# Editing a nanobody against a cyanobacterial RNA 2',3'-cyclic phosphodiesterase

The starting design was a nanobody of 126 residues that laid its third binding loop, CDR3, along a strand of its target, the RNA 2',3'-cyclic phosphodiesterase from Cyanophyceae. All structures and binding outcomes described here were computed rather than measured.

Target sequence: MRLFVGIFPSASMQKQLYQKADDWCGKLKTKVRLIPPPLLHLTLKFIGNVEKRRMEEVKRAFLAGVGRFSSISFQTQQIMLFPSPSQPRLVAVAIQDNPQLDSAFQFFDSAFTDFGVKSDKRPFRPHITVARSRYWQRETIQPSFFSLIEPITSISLVQSQLTPHGSVYTILESIPVDI

Starting nanobody: QVQLVESGGGLVQAGGSLRLSCAASGRTFSIGAMGWFRQAPGKEREIVGAITWLAGITYYADSVRGRVTISRDYAQNTVYLQMNSLKPEDTAVYYCAAFSENIIAAYYPEDLFAYWGQGTQVTVSS

This is the structural model for those sequences.
């Protein structure tokens, strides 16, 4: 089972992110595929493929986060070529750093060390992928700054399945983020 | 644990309209989305459209776009399929289907749907 820990924005926020992506990506020379609104999310931890026999261990590690998270919001910063304009792999909306979001990242990064998932030593760069491309042309487009803010209400353990027609996500567990 | 019952099928003249209903019972709070499928004689079952249960966001197949409307009555646990400008090729058994709230998709393949009704016949005469 291919797994990650993630946060899905509200349907209203997903619609606004999609509209911003559609407008900004319309200026690109590169042909991109926009991510459909329901699939827009922030990944806290990519776990990868896990055998079915270990799923109870994964769920227990995830559920250890119950009661640990409160008062988390995310705020958009900019839409940009990610990770950089010189080596683009995707289009992302960058999310403003904040201590509560960083704490959630550190908790789940630590929690899944014992499952053989290598800890990523690069800094946490919270973002929402909004478009992808197989081939990138040279782009001179500038990032666009914009501010949308909303509270996070839950964090989810998610199974990802790729189909010929796109990704399907199954929420396996959710934990609340208290006010 | 969700049961779905379709109604409203029947015979209608070409150019006419028909409204199908699907009543859900059981653990209806666990429904994430509901869809309408149809199977014409000698053809594979195909999606007509879908609606997200809580948010009410609709999807329509290209073959019926502009001629059908999906809606829900949240208080009655019922989903409707309004079909207008009916054609003989719309003749099929129509199925209501649902999948659970924990599935997130932007595309609605048949295998996502865990709960199915028995179907209702729609016949469009020329």
């Amino acid at each position: 089972m291919r797994l990650f820990v993630g946060i899905f924005p509200s349907a209203s926020m997903q619609k606004q992110l999609y509209q911003k992506a559609d407008d900004w990506c319309g200026k690109l020379k590169t042909k991109v595929r926009l991510i459909p609104p329901p699939l827009l999310h922030l990944t806290l931890k990519f776990i990868g493929n896990v055998e079915k026999r270990r799923m109870e261990e994964v769920k227990r590690a995830f559920l250890a986060g119950v009661g640990r998270f409160s008062s988390i919001s995310f705020q958009t910063q900019q839409i940009m070529l990610f990770p950089s304009p010189s080596q683009p792999r995707l289009v992302a909306v960058a999310i403003q750093d904040n201590p509560q979001l960083d704490s959630a990242f550190q908790f789940f990064d630590s929690a899944f060390t014992d499952f053989g998932v290598k800890s990523d030593k690069r800094p946490f760069r919270p973002h929402i992928t909004v478009a992808r491309s197989r081939y990138w042309q040279r782009e001179t487009i500038q990032p666009s700054f914009f501010s949308l803010i909303e509270p996070i209400t839950s964090i989810s353990l998610v199974q990802s399945q790729l189909t010929p027609h796109g990704s399907v996500y199954t929420i396996l567990e959710s934990i609340p983020v208290d006010i | 644990q969700v049961q779905l019952v379709e109604s409203g099928g029947g015979l209608v003249q070409a150019g006419g309209s028909l409204r199908l209903s699907c009543a859900a019972s059981g653990r209806t709070f666990s429904i994430g989305a509901m869809g309408w499928f149809r199977q014409a004689p000698g053809k594979e079952r195909e999606i007509v459209g879908a609606i997200t249960w809580l948010a009410g966001i609709t999807y329509y197949a290209d073959s019926v776009r502009g001629r059908v409307t999906i809606s829900r009555d949240y208080a009655q646990n019922t989903v409707y399929l309004q079909m207008n400008s009916l054609k003989p090729e719309d003749t099929a058994v129509y199925y209501c289907a649902a999948f659970s709230e924990n599935i997130i998709a932007a595309y609605y393949p048949e295998d996502l749907f865990a709960y199915w009704g028995q179907g209702t016949q729609v016949t469009v005469s020329s």

Residues are numbered sequentially along each chain, not by an antibody scheme. The binder's N102 and I104 made backbone-to-backbone hydrogen bonds with the target's I171 and Y169, respectively, and the I104 side chain sat among the target's F8, P38, Y169 and I171. Farther along the binder loop, A105 and L112 rested on target V168, A106 on target P36 and L39, and Y107 on target H165. Each mutant was built from the current lead, the best design up to that point, and compared with it.

## I57S and N102R

The mutant carrying I57S and N102R scored above the starting design. Position 57, in CDR2, had no lasting target contact before or after. R102 kept the hydrogen bonds to target I171 and, while no longer packing against it, added one to the backbone of target L172. Arginine's long reach may have helped, although the edits were not tested separately. Both were carried forward.

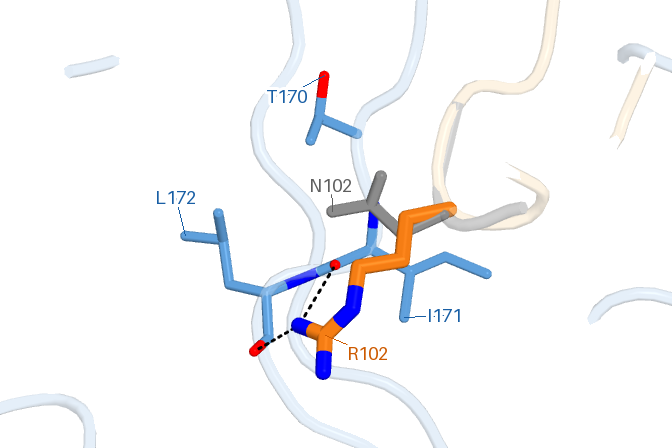
N102R beside target T170, I171 and L172, with the old side chain gray, the new one orange and target residues blue. The close-ups each come from a single predicted structure, whose polar contacts are dashed; the text goes by what most predictions agree on, which may be fewer bonds.

## I104V and A106K

Pairing I104V with A106K made the nanobody far less likely to bind, by the model, and neither edit was kept. No reliable pose emerged. Valine shortened the side chain in the hydrophobic cluster around target F8, while lysine put a long, charged group where alanine had met target P36 and L39. Either could have disturbed the fit.

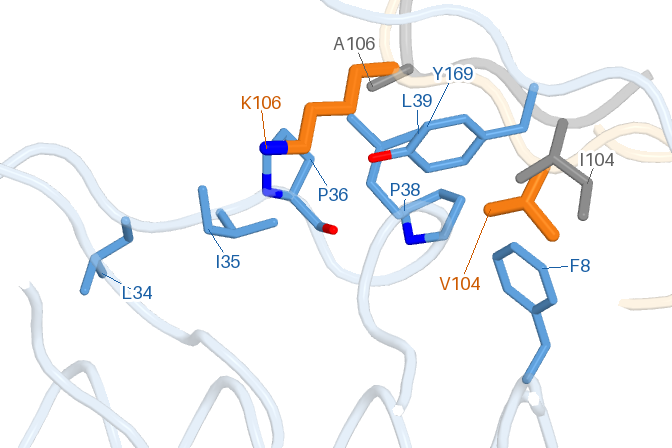
I104V and A106K laid onto the earlier pose, near target F8, P36, P38, L39 and Y169.

## R102F and A106F

With R102F and A106F, the design scored far below the current lead and was set aside. Its position on the target was uncertain. Phenylalanine cannot form arginine's side-chain hydrogen bonds, and at 106 its ring may have been too large for the space beside target P36 and L39.

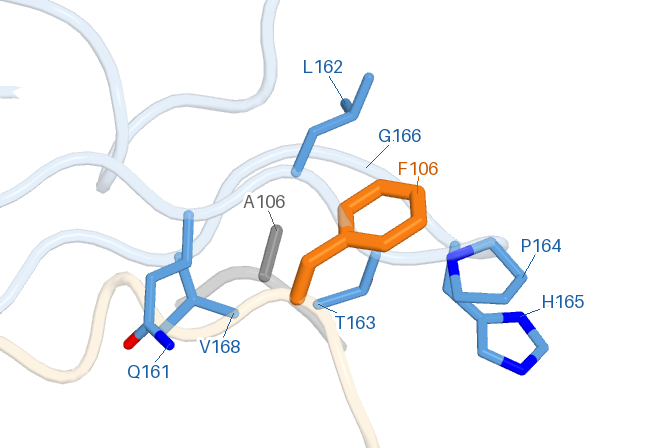
A106F superimposed on the earlier pose, with target T163, H165, G166 and V168.

## A105I and Y107L

A105I with Y107L fell far below the current lead, which stayed in place. The model found no convincing arrangement for the complex. A branched isoleucine might have crowded target V168, and leucine removed the ring that had lain against target H165 and G166, but these effects could not be separated.

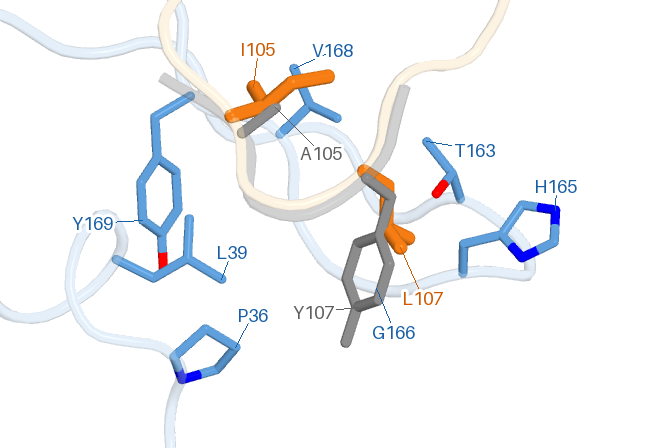
A105I and Y107L laid onto the earlier pose, near target H165, G166 and V168.

## F29S, A55G, Y107H and A114D

By the model, the combination of F29S, A55G, Y107H and A114D was far less likely to bind. It could not be placed reliably and was dropped. Of the replaced residues, only Y107 had made substantial contact, with target H165 and G166. A55 in CDR2 had grazed target A11, while F29 in CDR1 and A114 in CDR3 had no regular partner. The contacts did not identify a cause.

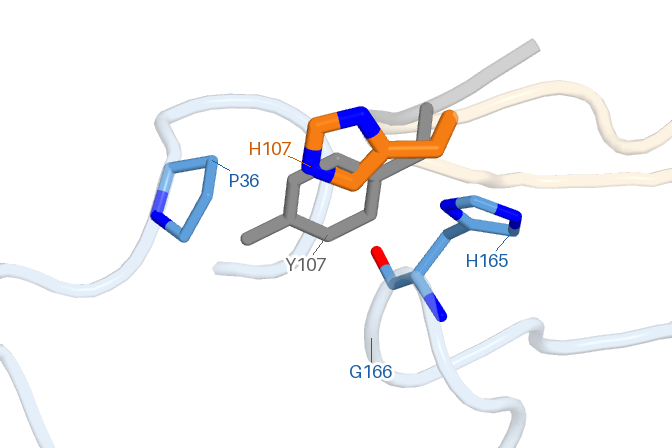
Y107H with target P36, H165 and G166.

## R102L and Y107L

The double edit R102L and Y107L scored far below the current lead, gave no dependable pose and was discarded. Leucine offered neither arginine's polar tip near the backbone of target I171 and L172 nor tyrosine's flat face against target H165. Either loss may have mattered.

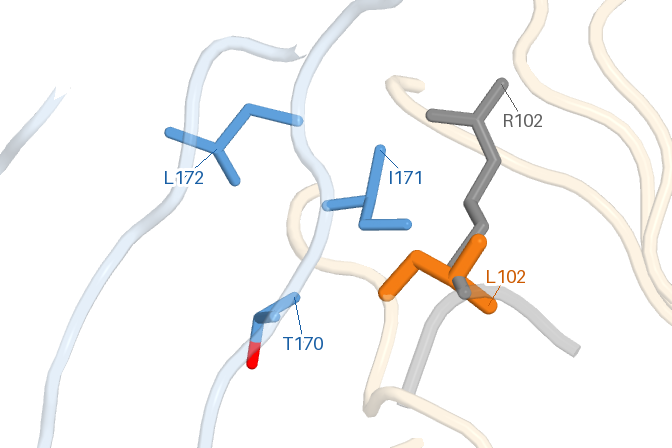
R102L beside target T170, I171 and L172.

## M34V and P109S

M34V and P109S together made binding more likely, by the model, and both entered the current lead. Neither position 34 in CDR1 nor 109 in CDR3 touched the target consistently, before or after. However, the binder's I103 now packed against target T170. This suggested an indirect effect, perhaps a resettling of CDR3 once the rigid proline or the long methionine was gone.

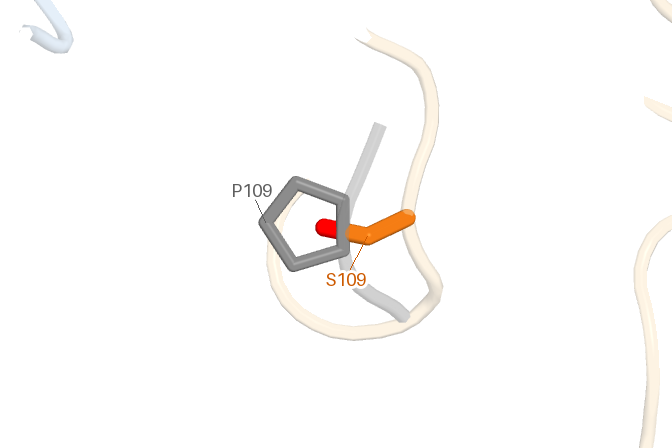
P109S, with no target residue close enough to be drawn.

## R102Q and A106S

The R102Q and A106S mutant scored below the current lead and was not retained. Q102 hydrogen-bonded to the backbone of target I171 but lacked arginine's packing against that residue. S106 still lay against target P36 and L39, nonpolar neighbors that may have suited its hydroxyl poorly.

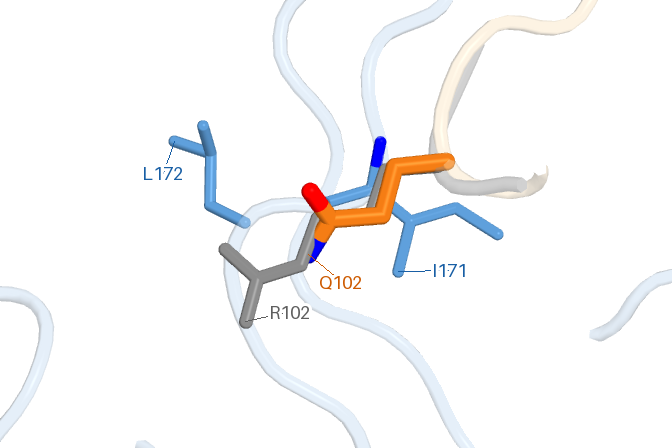
R102Q next to target I171 and L172.

## A106G and L112A

Introducing A106G and L112A left the design far less likely to bind, by the model, so the current lead stood. No trustworthy pose was found. Both edits removed nonpolar surface, from against target P36 and L39 in one case and target V168 in the other. Glycine may also have loosened the loop.

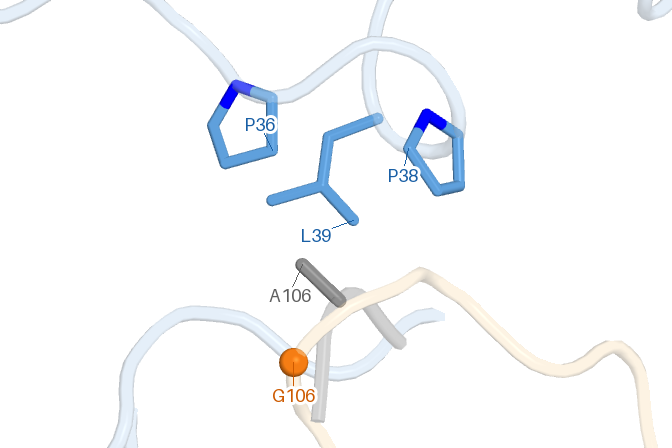
A106G superimposed on the earlier pose, with target P36, P38 and L39.

## F99R

The single edit F99R scored above the current lead and was adopted. Neither side chain at this CDR3 position made steady contact with the target, and the binder's A106 lost its packing against target L39. The gain belonged to this edit, but the contacts did not explain it.

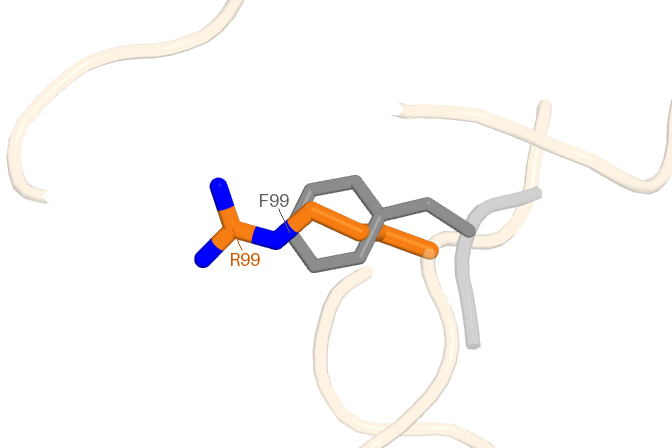
F99R, with no target residue near enough to appear.

## Y107H

On its own, Y107H scored about level with the current lead, which kept its tyrosine. In that design, Y107 hydrogen-bonded to target T163 and packed against target H165 and V168. Histidine still lay against H165 and bonded to its backbone instead. One polar ring apparently stood in for the other, which suggested that Y107H alone had not caused the earlier failure with F29S, A55G and A114D.

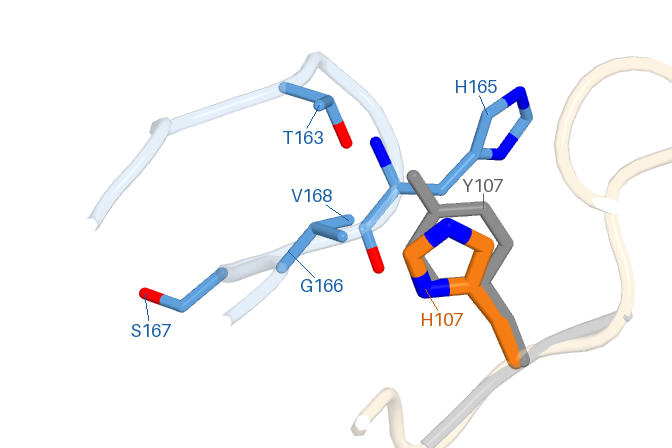
Y107H among target T163, H165, G166 and V168.

## R102K, I104V, A105S and Y107I

A mutant combining R102K, I104V, A105S and Y107I was less likely to bind, by the model, and went no further. K102 retained only the backbone pairing with target I171, V104 no longer reached target F8, and I107 lost target T163 and V168. S105 gained a hydrogen bond to the backbone of target S167 and closer contact with V168, seemingly too little to offset those losses.

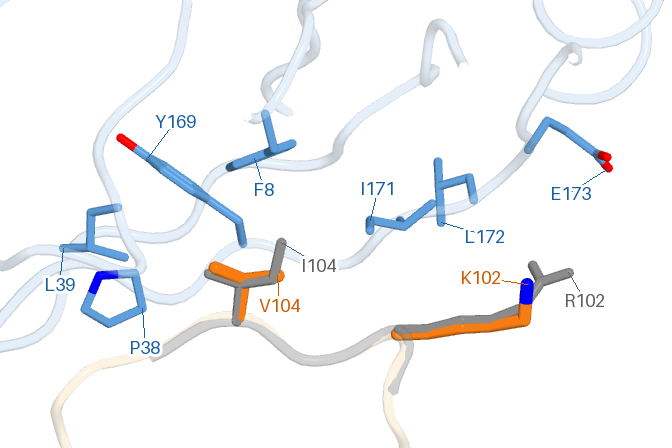
I104V and R102K with target F8, P38, Y169, I171 and L172.

## I103S, I104M, A105Y and Y107D

Together, I103S, I104M, A105Y and Y107D scored far below the current lead and were rejected. The pose was unresolved. The edits had replaced the isoleucines facing target T170 and the F8 cluster, added a bulky ring at 105, and exchanged the ring against target H165 for a charge. No single one could be blamed.

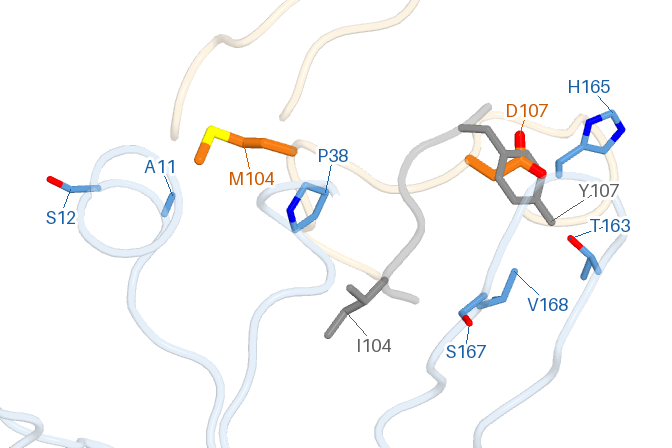
I104M and Y107D laid onto the earlier pose, near target P38, T163, H165 and V168.

## R102D and Y107H

Binding became far less likely, by the model, with R102D and Y107H, and the pair was dropped. D102 kept the backbone pairing and packing with target I171 but lost the additional hydrogen bonds to the I171 and L172 backbone. H107 only brushed target H165, although the binder's E101 gained contact with target T170. Since Y107H alone had been neutral in this same design, aspartate was the likelier cause, perhaps because a carboxylate cannot donate hydrogen bonds to backbone carbonyls.

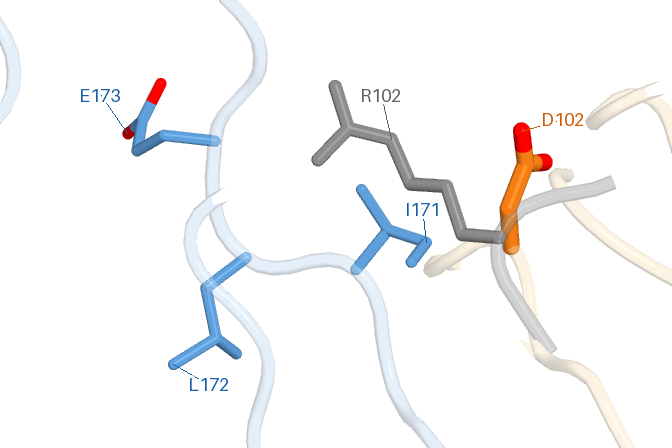
R102D beside target I171, L172 and E173.

## V34M, R102N, Y107F and S109P

V34M, R102N and S109P restored starting residues, and with Y107F they scored far below the current lead. None was kept. N102 held target I171 but not L172, and F107, lacking a hydroxyl, lost the bond to target T163 while still packing against that loop. M34 and P109 made no lasting target contact. The decline was consistent with undoing earlier gains, though Y107F may have contributed.

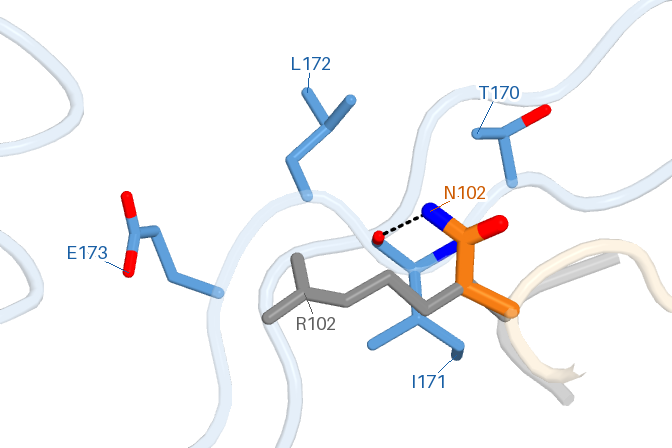
R102N with target T170, I171, L172 and E173.

## G56D, S100D, Y107H and S109T

The mutant with G56D, S100D, Y107H and S109T scored above the current lead and replaced it. In CDR2, D56 formed a new hydrogen bond through its backbone to K15, on a target helix, where its negative charge may also have suited the lysine. H107 gave up target T163 and V168, bonded to the backbone of target H165, and packed against H165 and G166. T109 newly touched H165, while D100 had no steady partner. The added contacts plausibly helped, but the credit belonged to the group.

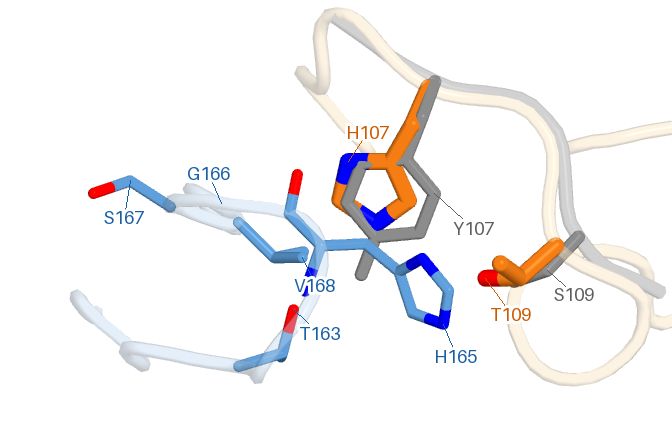
Y107H and S109T near target T163, H165, G166 and V168.

## R102A and I104L

R102A with I104L was far less likely to bind, by the model, and left the current lead unchanged. The backbone pairing with target Y169 and I171 survived, and the binder's A105 gained contact with target V168. Yet L104 packed only against target F8, losing P38, Y169 and I171, and the binder's D56 lost its bond to target K15. Leucine's different branching may have fitted the cluster poorly, although the removal of arginine could also have contributed.

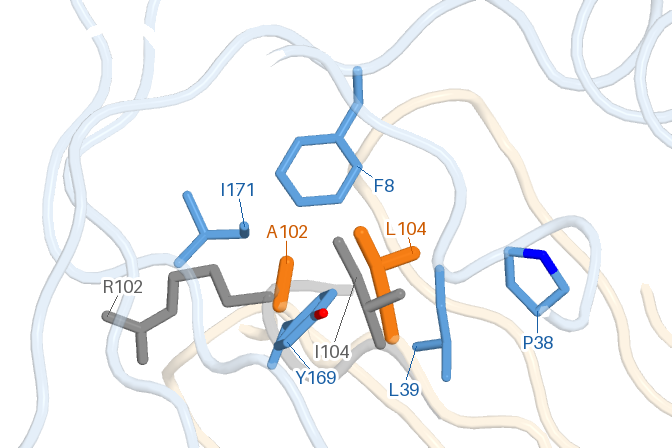
I104L and R102A with target F8, P38, Y169 and I171.

## M34V, G56D, I57S, F99R, S100D, N102R, Y107H and P109T

These edits separated the best design overall from the start. It scored far above the starting nanobody, and its interface was predicted with confidence.

Final nanobody: QVQLVESGGGLVQAGGSLRLSCAASGRTFSIGAVGWFRQAPGKEREIVGAITWLADSTYYADSVRGRVTISRDYAQNTVYLQMNSLKPEDTAVYYCAARDERIIAAHYTEDLFAYWGQGTQVTVSS

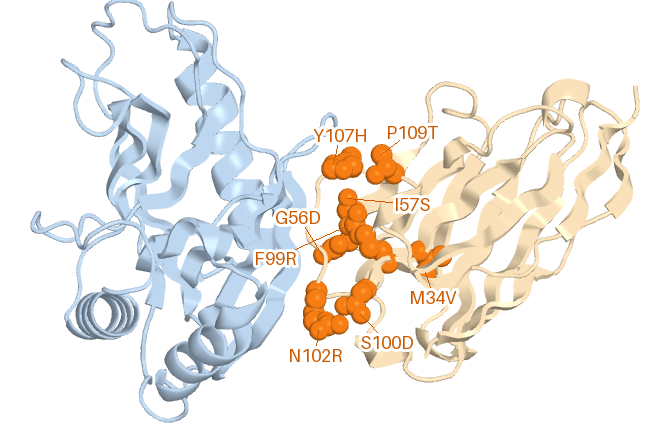
The whole final complex, with the target pale blue, the binder pale orange and side chains that differ from the start as orange spheres.

The predictions favored a CDR3 whose backbone paired, through positions 102 and 104, with the target strand at I171 and Y169. On the binder, they favored arginine at 102, isoleucine at 103 against target T170, and isoleucine at 104 among target F8, P38, Y169 and I171. The best design also kept small alanines at 105 and 106 and leucine at 112 over target V168. A polar ring at 107, either tyrosine or histidine, suited target H165. T109 beside that residue and D56 near target K15 extended the interface, while R99, and V34 together with a replacement for P109, appeared to help indirectly.

The changes to avoid, inferred from mutants with several edits, were aspartate or nonpolar residues at 102, a shorter or differently shaped side chain at 104, bulk at 105 or 106, loss of the ring at 107, and trimming of 106 and 112 together.